Side-chain edits in an antibody Fv against a Streptomyces N-acetyltransferase

The target is an N-acetyltransferase from Streptomyces: MTEIRDDRPHGRIEAYEDGRGVGHISYFVLDGDPSALVAVHTVVEPAHEGKGVASSLVREFYAMAVRDGLAVVPLCPYAAKWAERHPDEAPAAPPELVQAAKAQLASDPRTW

The starting Fv, with heavy (HC) and light (LC) chains each numbered sequentially: VH: QITLKESGPTLVKPTQTLTLTCTVSGFSLTEYIVHWIRQPPGKALEWLGVIWIEGKKYYNAAFMSRLTITKDNSKNQVVLTMNNMDPVDTATYYCARADLVSKFFEYWGQGTLVTVSS VL: DIQMTQSPSSLSASVGDRVTITCKASQDIIVRVAWYQQKPGKAPKLLIYDAVNRDTGVPDRFSGSGYGTDFTFTISSLQPEDIATYFCQQVYSLPDTFGQGTKLEIK

Here is the predicted structure of the unmutated complex.
């Protein structure tokens, strides 16, 4: 059973199996109205590939954002493709937030 | 097809200024960033610097007093200028592409050997 | 600046051997490490990105692992064409930094 846990101060949502980390999404918060979570990186341990860990991470990431009244900007390729396949679970971000997220990356490097 | 190619002089005398041009094709400098890296013969890679999408410049502290990187998005060129060359600066100079999200160098130029000698 | 300390500096192994190279980051970089192969006279070639992912076309014998500060690159069964120098790189924050390299030879 995959347990998924958000670490908002460090911008990571992590998947655990039997108490061990098996994957995560790295993100940053973009202040706005609404504020957005910007997914930049999706990682799954090779031993757990093909077991639905990445899909579960992205699904919970979107579910969490919806519960918290936050938009999601899926800049990482996996999350973007997942969102295309699951439009009912992955509301599109306002275009202005997508552009603001890209502008932030274009202006300065970010750590993640 | 994504390509990067370094061009410029292969022999430079001590104290002279080196100017190298990285000419890119198959992608836009408004979407991807190009780094400069060098490798002295038989030694490790040394990161030199990068110019970010909107023009901010980041340099290795060891070289920052004599290093300038500029770019021209319309000409698909990223230019490295290094002042006061010394024989210890003999190295193969590479440019390499990274995107804003992944940051890894999947595409490298072939490199150009610059020899600094009298 | 984040230092990447790579070991060993050189390694000699036989065809078919399992080869392991390590990099240690001076601070937590999560998984933001890449591994490159460089053959003499050539530019580096990306093999592994984000600690564990093989780049397109990279044979299955190449793998990576690690999280945080300690990272491992493995060749599961060494082939003659794997003679090269291997480098790690962190991309967590600028300036980008490289490990010192490991020269791999076939005995």
């Amino acid at each position: 059973m995959t347990e998924i846990r958000d670490d908002r101060p460090h911008g990571r949502i992590e998947a655990y199996e039997d108490g061990r980390g098996v994957g995560h999404i790295s993100y940053f918060v973009l202040d706005g109205d609404p504020s957005a979570l910007v997914a930049v990186h999706t990682v799954v341990e090779p031993a757990h590939e093909g077991k639905g860990v990445a899909s579960s991470l992205v699904r919970e990431f979107y579910a969490m954002a919806v519960r918290d009244g936050l938009a999601v900007v899926p800049l990482c390729p996996y999350a973007a493709k997942w969102a295309e396949r699951h439009p009912d679970e992955a509301p599109a971000a306002p275009p202005e937030l997508v552009q603001a997220a890209k502008a932030q990356l274009a202006s300065d490097p970010r750590t993640w | 097809q994504i390509t990067l190619k370094e061009s410029g002089p292969t022999l430079v005398k001590p104290t002279q200024t080196l100017t190298l041009t990285c000419t890119v094709s198959g992608f836009s400098l408004t979407e991807y960033i190009v780094h400069w890296i060098r490798q002295p013969p038989g030694k490790a890679l040394e990161w030199l610097g990068v110019i970010w999408i909107e023009g901010k410049k980041y340099y290795n502290a060891a070289f920052m007093s004599r290093l300038t990187i500029t770019k021209d998005n319309s000409k698909n060129q990223v230019v490295l200028t290094m002042n006061n060359m010394d024989p210890v600066d003999t190295a193969t100079y590479y440019c390499a592409r990274a995107d804003l999200v992944s940051k890894f160098f999947e595409y490298w130029g072939q490199g150009t050997l610059v020899t600094v000698s009298s | 600046d984040i230092q990447m300390t790579q070991s060993p500096s050189s390694l000699s192994a036989s065809v078919g051997d399992r080869v392991t190279i390590t990099c240690k980051a001076s601070q937590d970089i999560i998984v933001r490490v890449a591994w490159y192969q460089q053959k003499p006279g050539k530019a580096p070639k990306l093999l592994i990105y984000d600690a564990v992912n093989r780049d397109t076309g990279v044979p299955d014998r190449f793998s990576g692992s690690g999280y945080g500060t300690d990272f491992t690159f493995t060749i599961s069964s060494l082939q003659p064409e794997d003679i090269a120098t291997y480098f790690c790189q962190q991309v967590y924050s600028l300036p980008d930094t490289f490990g010192q390299g490991t020269k791999l030879e076939i005995k």

All structures here are computed, and every effect on binding is a prediction that no experiment has tested.

Mutant 1. HC W52A and E54S shrink two CDR-H2 residues. HC Trp52 covers target Ala106 through Pro109 and hydrogen-bonds to the Leu105 backbone, while HC Glu54 touches target Ser107 and pairs backbones with Ala106. The mutant ranks better than the start and becomes the template for subsequent edits. The pose shifts: HC Ala52 rests on target Ser107, which HC Ser54 only grazes. HC Ile53 takes over the backbone bond, and HC Ile33 and Val50 reach target Pro109. Less bulk probably lets the loop settle differently, though neither edit can be credited alone.

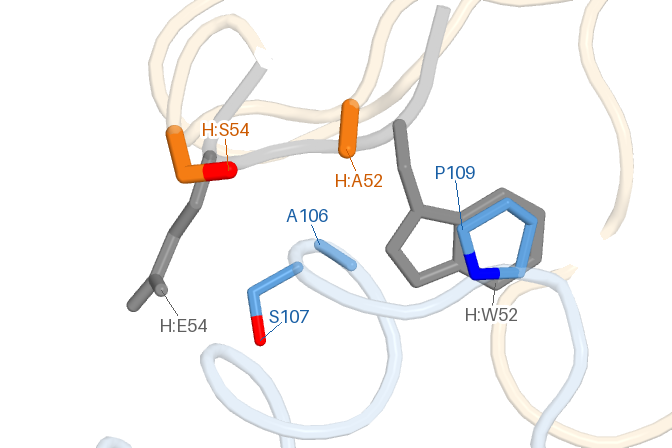
HC W52A and E54S, with the old binder overlaid on the new pose, old side chains gray, new ones orange, and target Ala106, Ser107 and Pro109 blue. In every panel, a dashed line is a polar contact in that particular model; a bond that most other predictions lack is treated as absent in the text.

Mutant 2. HC K56W replaces a CDR-H2 lysine lying near another positive charge, target Arg110. The edit is predicted to be strongly deleterious, and the template stands. No reliable pose emerges, so contacts cannot explain the result, but the indole may be too bulky here.

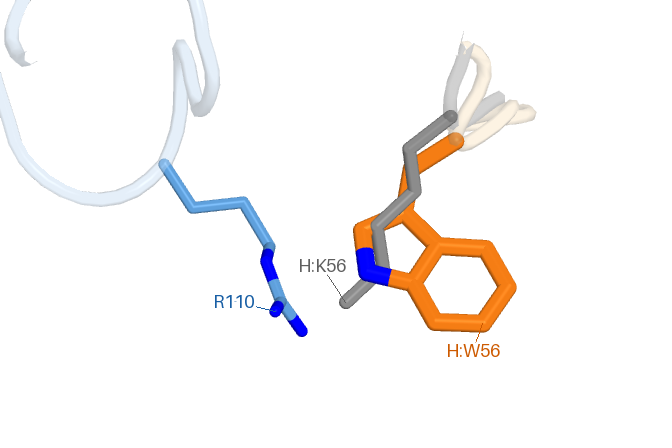
HC K56W beside target Arg110.

Mutant 3. In CDR-L1, LC I30F puts an aromatic ring where isoleucine leans on target His24. This ranks far worse and is dropped. The modeled complex is too uncertain to interpret, leaving a poor fit of the rigid ring as only a guess.

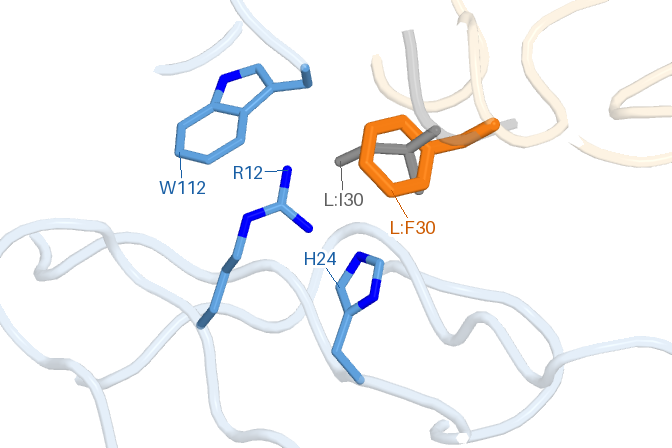
LC I30F with target Arg12, His24 and Trp112.

Mutant 4. HC I53H and V101M alter CDR-H2 and CDR-H3 together. HC Ile53 touches target Ala103, Ala106 and Ser107, and HC Val101 sits against the hydrophobic target pair Val40 and Leu75. The combination ranks far worse, so neither edit is kept. The Fv cannot be placed with confidence, and either change could be responsible.

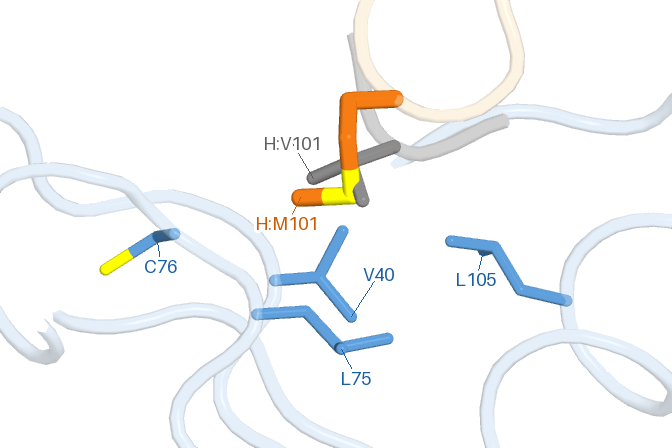
HC V101M among target Val40, Leu75, Cys76 and Leu105.

Mutant 5. HC I33M lengthens a CDR-H1 residue that touches only target Pro109. Predicted to be beneficial, it joins the template. HC Met33 spans target Ala106, Asp108 and Pro109, and HC Lys103 gains hydrogen bonds to the target backbone, although HC Tyr58 loses its bond to target Asp108. The flexible, unbranched methionine likely follows this surface more closely than isoleucine can.

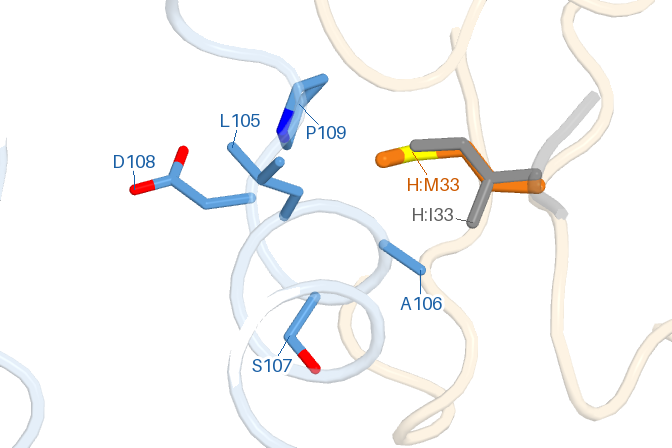
HC I33M with target Leu105 through Pro109.

Mutant 6. LC D50S removes a CDR-L2 carboxylate that hydrogen-bonds to target His41. The predicted effect is neutral, and the template keeps aspartate. Serine finds no lasting partner, but LC Arg32 bonds to the backbone of target Trp112 and LC Tyr67 meets target Val43, which may offset the loss.

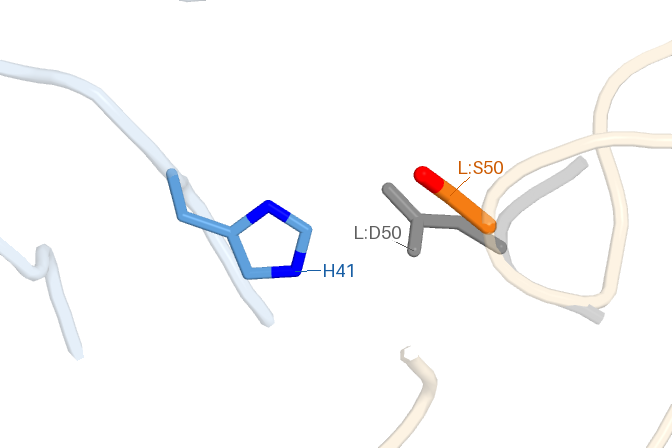
LC D50S near target His41.

Mutant 7. LC V52K places a positive charge in CDR-L2, where the template's valine has no consistent contact with the target. It ranks far better and is carried forward. LC Lys52 forms a salt bridge with target Glu49, apparently because lysine has both the reach and the charge to engage it. Elsewhere, HC Tyr58 regains its hydrogen bond to target Asp108, while HC Met33 loses contact with that residue.

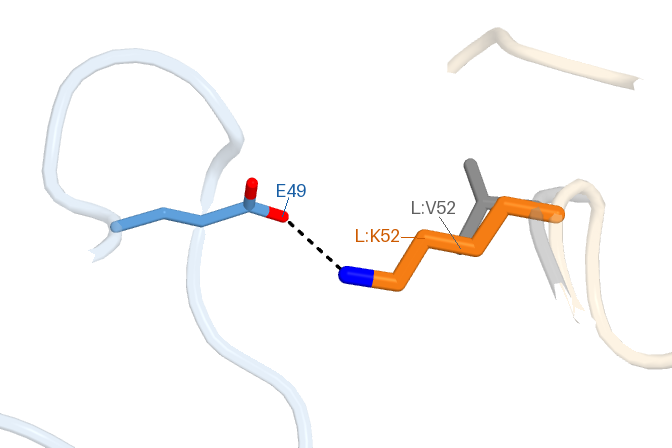
LC V52K and target Glu49.

Mutant 8. HC Y58Q comes paired with LC D50I. In CDR-H2, HC Tyr58 lies across target Asp108, Pro109 and Arg110 and hydrogen-bonds to the aspartate; LC Asp50 bonds to target His41. Together the edits are predicted to be strongly deleterious, and both are discarded. HC Gln58 retains only target Pro109, and LC Ile50 makes no stable contact. A new salt bridge from HC Lys56 to target Asp108 does not compensate. Since serine is tolerated at LC 50, losing the tyrosine is a plausible cause, but the isoleucine may carry its own cost.

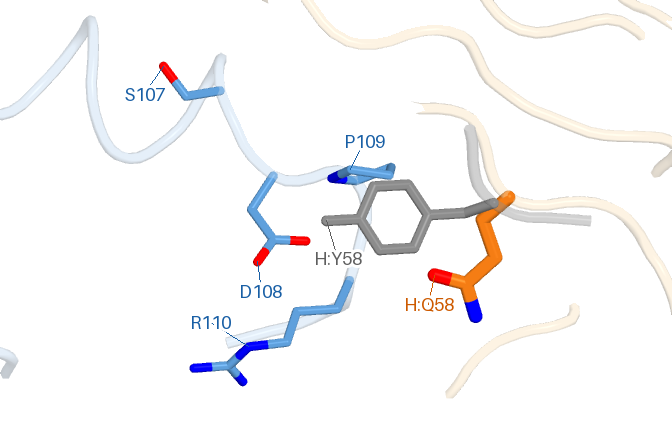
HC Y58Q with target Ser107 through Arg110.

Mutant 9. HC A52L enlarges the CDR-H2 alanine resting on target Ser107. The mutant ranks far worse, so alanine stays. Leucine adds a contact with target Pro109, but HC Tyr58 loses its bond to target Asp108 and its contact with Arg110. Bulk here seems to disturb neighboring interactions, which is consistent with the first mutant.

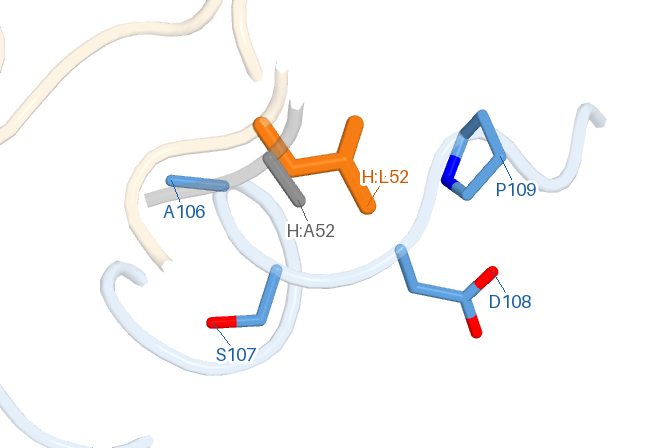
HC A52L beside target Ala106 through Pro109.

Mutant 10. HC L100V shortens the CDR-H3 leucine lying against target Leu105 and Ala106, and LC K52H replaces the lysine paired with target Glu49. This pair ranks far below the template and is set aside. HC Val100 keeps both contacts and adds target Lys102, but LC His52 has no steady partner, and HC Ile53 loses its backbone bond. Shorter and mostly uncharged, histidine is probably a poor substitute for lysine, although this mutant cannot apportion the damage.

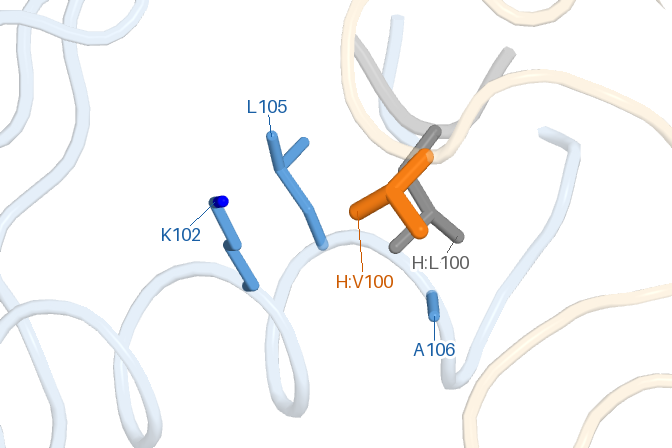
HC L100V with target Lys102, Leu105 and Ala106.

Mutant 11. HC L100I changes only the branching of that leucine, next to target Leu105 and Ala106. The prediction is strongly deleterious, and leucine remains. HC Ile100 trades target Ala106 for Lys102, and HC Tyr58 loses its hydrogen bond to target Asp108. Isoleucine and valine both branch at the beta carbon, a shape that may sit poorly against this target helix.

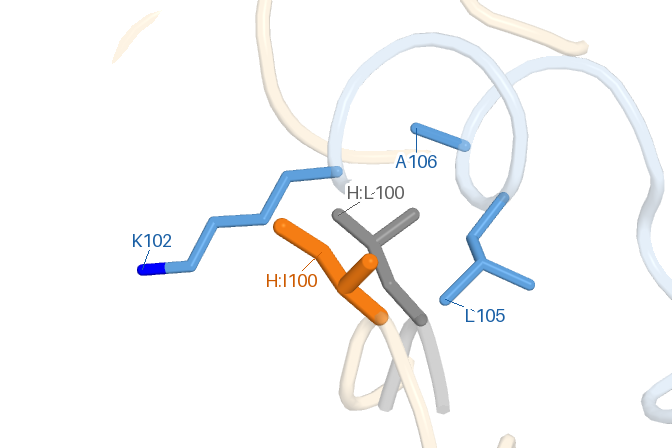
HC L100I with target Lys102, Leu105 and Ala106.

Mutant 12. HC I53A trims the CDR-H2 side chain touching target Ala103, Ala106 and Ser107. It ranks about level with the template, which is unchanged. Alanine still touches target Ala106 and keeps the backbone bond to it, while HC Ser54 gains a hydrogen bond to the backbone of target Ser107. The lost packing appears replaceable.

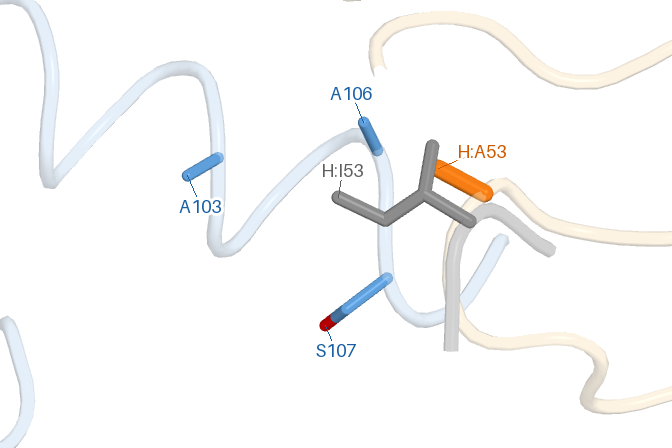
HC I53A beside target Ala103, Ala106 and Ser107.

Mutant 13. In CDR-L3, LC L94Q puts a polar amide where leucine contacts target Pro109 and Arg110. The edit is predicted to be neutral and is not adopted. LC Gln94 hydrogen-bonds to target Arg110, suggesting a roughly even exchange of nonpolar packing for a polar interaction.

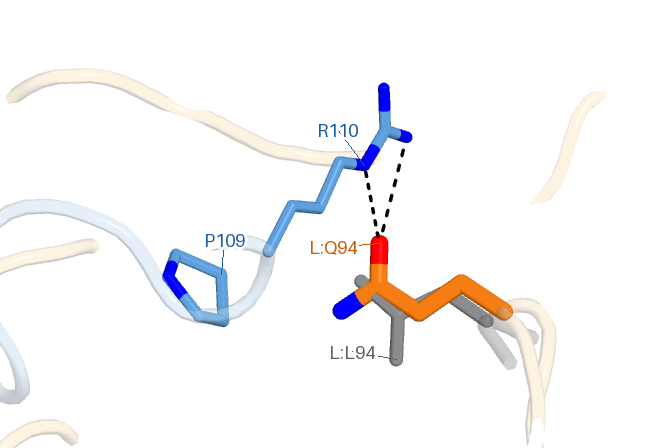
LC L94Q near target Pro109 and Arg110.

Mutant 14. HC I53G removes the whole side chain that meets target Ala103, Ala106 and Ser107. The ranking is essentially unchanged, and the template retains isoleucine. Glycine preserves the backbone bond with target Ala106, and HC Ser54 again engages target Ser107. Together with the alanine result, this implies that the position contributes mainly through its backbone.

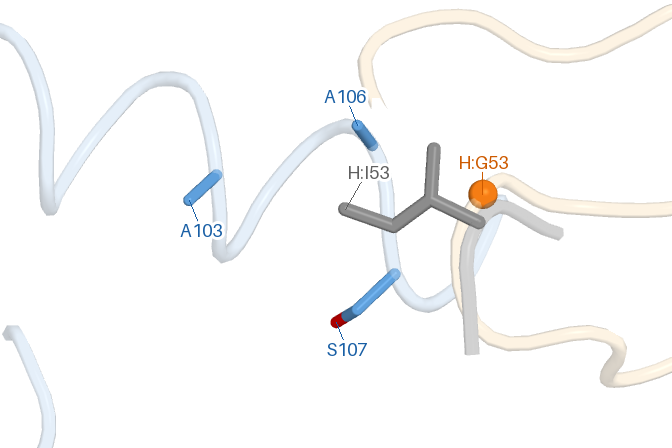
HC I53G beside target Ala103, Ala106 and Ser107.

Mutant 15. HC Y58H substitutes a smaller ring for the tyrosine that bonds to target Asp108 and covers Pro109 and Arg110. It ranks worse and is not kept. Like glutamine, histidine touches only target Pro109, and a new salt bridge between LC Asp96 and target Arg110 fails to make up the difference. Tyrosine probably suits this loop because it offers both a broad ring and a hydroxyl that reaches the aspartate.

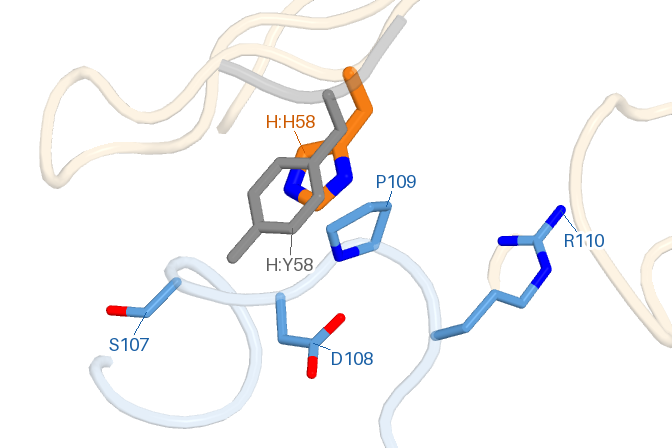
HC Y58H with target Ser107 through Arg110.

The best design overall is mutant 7, carrying HC I33M, W52A and E54S with LC V52K. It ranks far better than the start, and its interface is predicted with confidence: VH: QITLKESGPTLVKPTQTLTLTCTVSGFSLTEYMVHWIRQPPGKALEWLGVIAISGKKYYNAAFMSRLTITKDNSKNQVVLTMNNMDPVDTATYYCARADLVSKFFEYWGQGTLVTVSS VL: DIQMTQSPSSLSASVGDRVTITCKASQDIIVRVAWYQQKPGKAPKLLIYDAKNRDTGVPDRFSGSGYGTDFTFTISSLQPEDIATYFCQQVYSLPDTFGQGTKLEIK

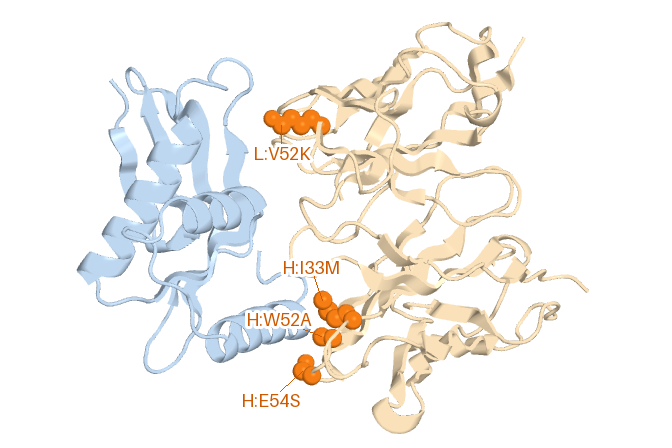
The final complex, with the target pale blue, the binder pale orange and side chains that differ from the start as orange spheres.

Against this target, the predictions favor a close heavy-chain fit along target Leu105 through Trp112. That means a flexible methionine at HC 33, a small residue at HC 52 (here accompanied by serine at HC 54), tyrosine at HC 58 and leucine at HC 100. HC 53 supplies a backbone hydrogen bond even without a side chain. HC Val101 covers target Val40 and Leu75, while HC Lys103 and LC Arg32 lie against target Trp112. On the light chain, the clearest predicted gain comes from lysine at LC 52, opposite target Glu49; LC 50 tolerates serine and LC 94 glutamine.

The predictions disfavor bulk at HC 52, large aromatics at HC 56 and LC 30, beta-branching at HC 100 and smaller replacements for HC Tyr58. They also disfavor combining histidine at HC 53 with methionine at HC 101, though neither has been assessed alone.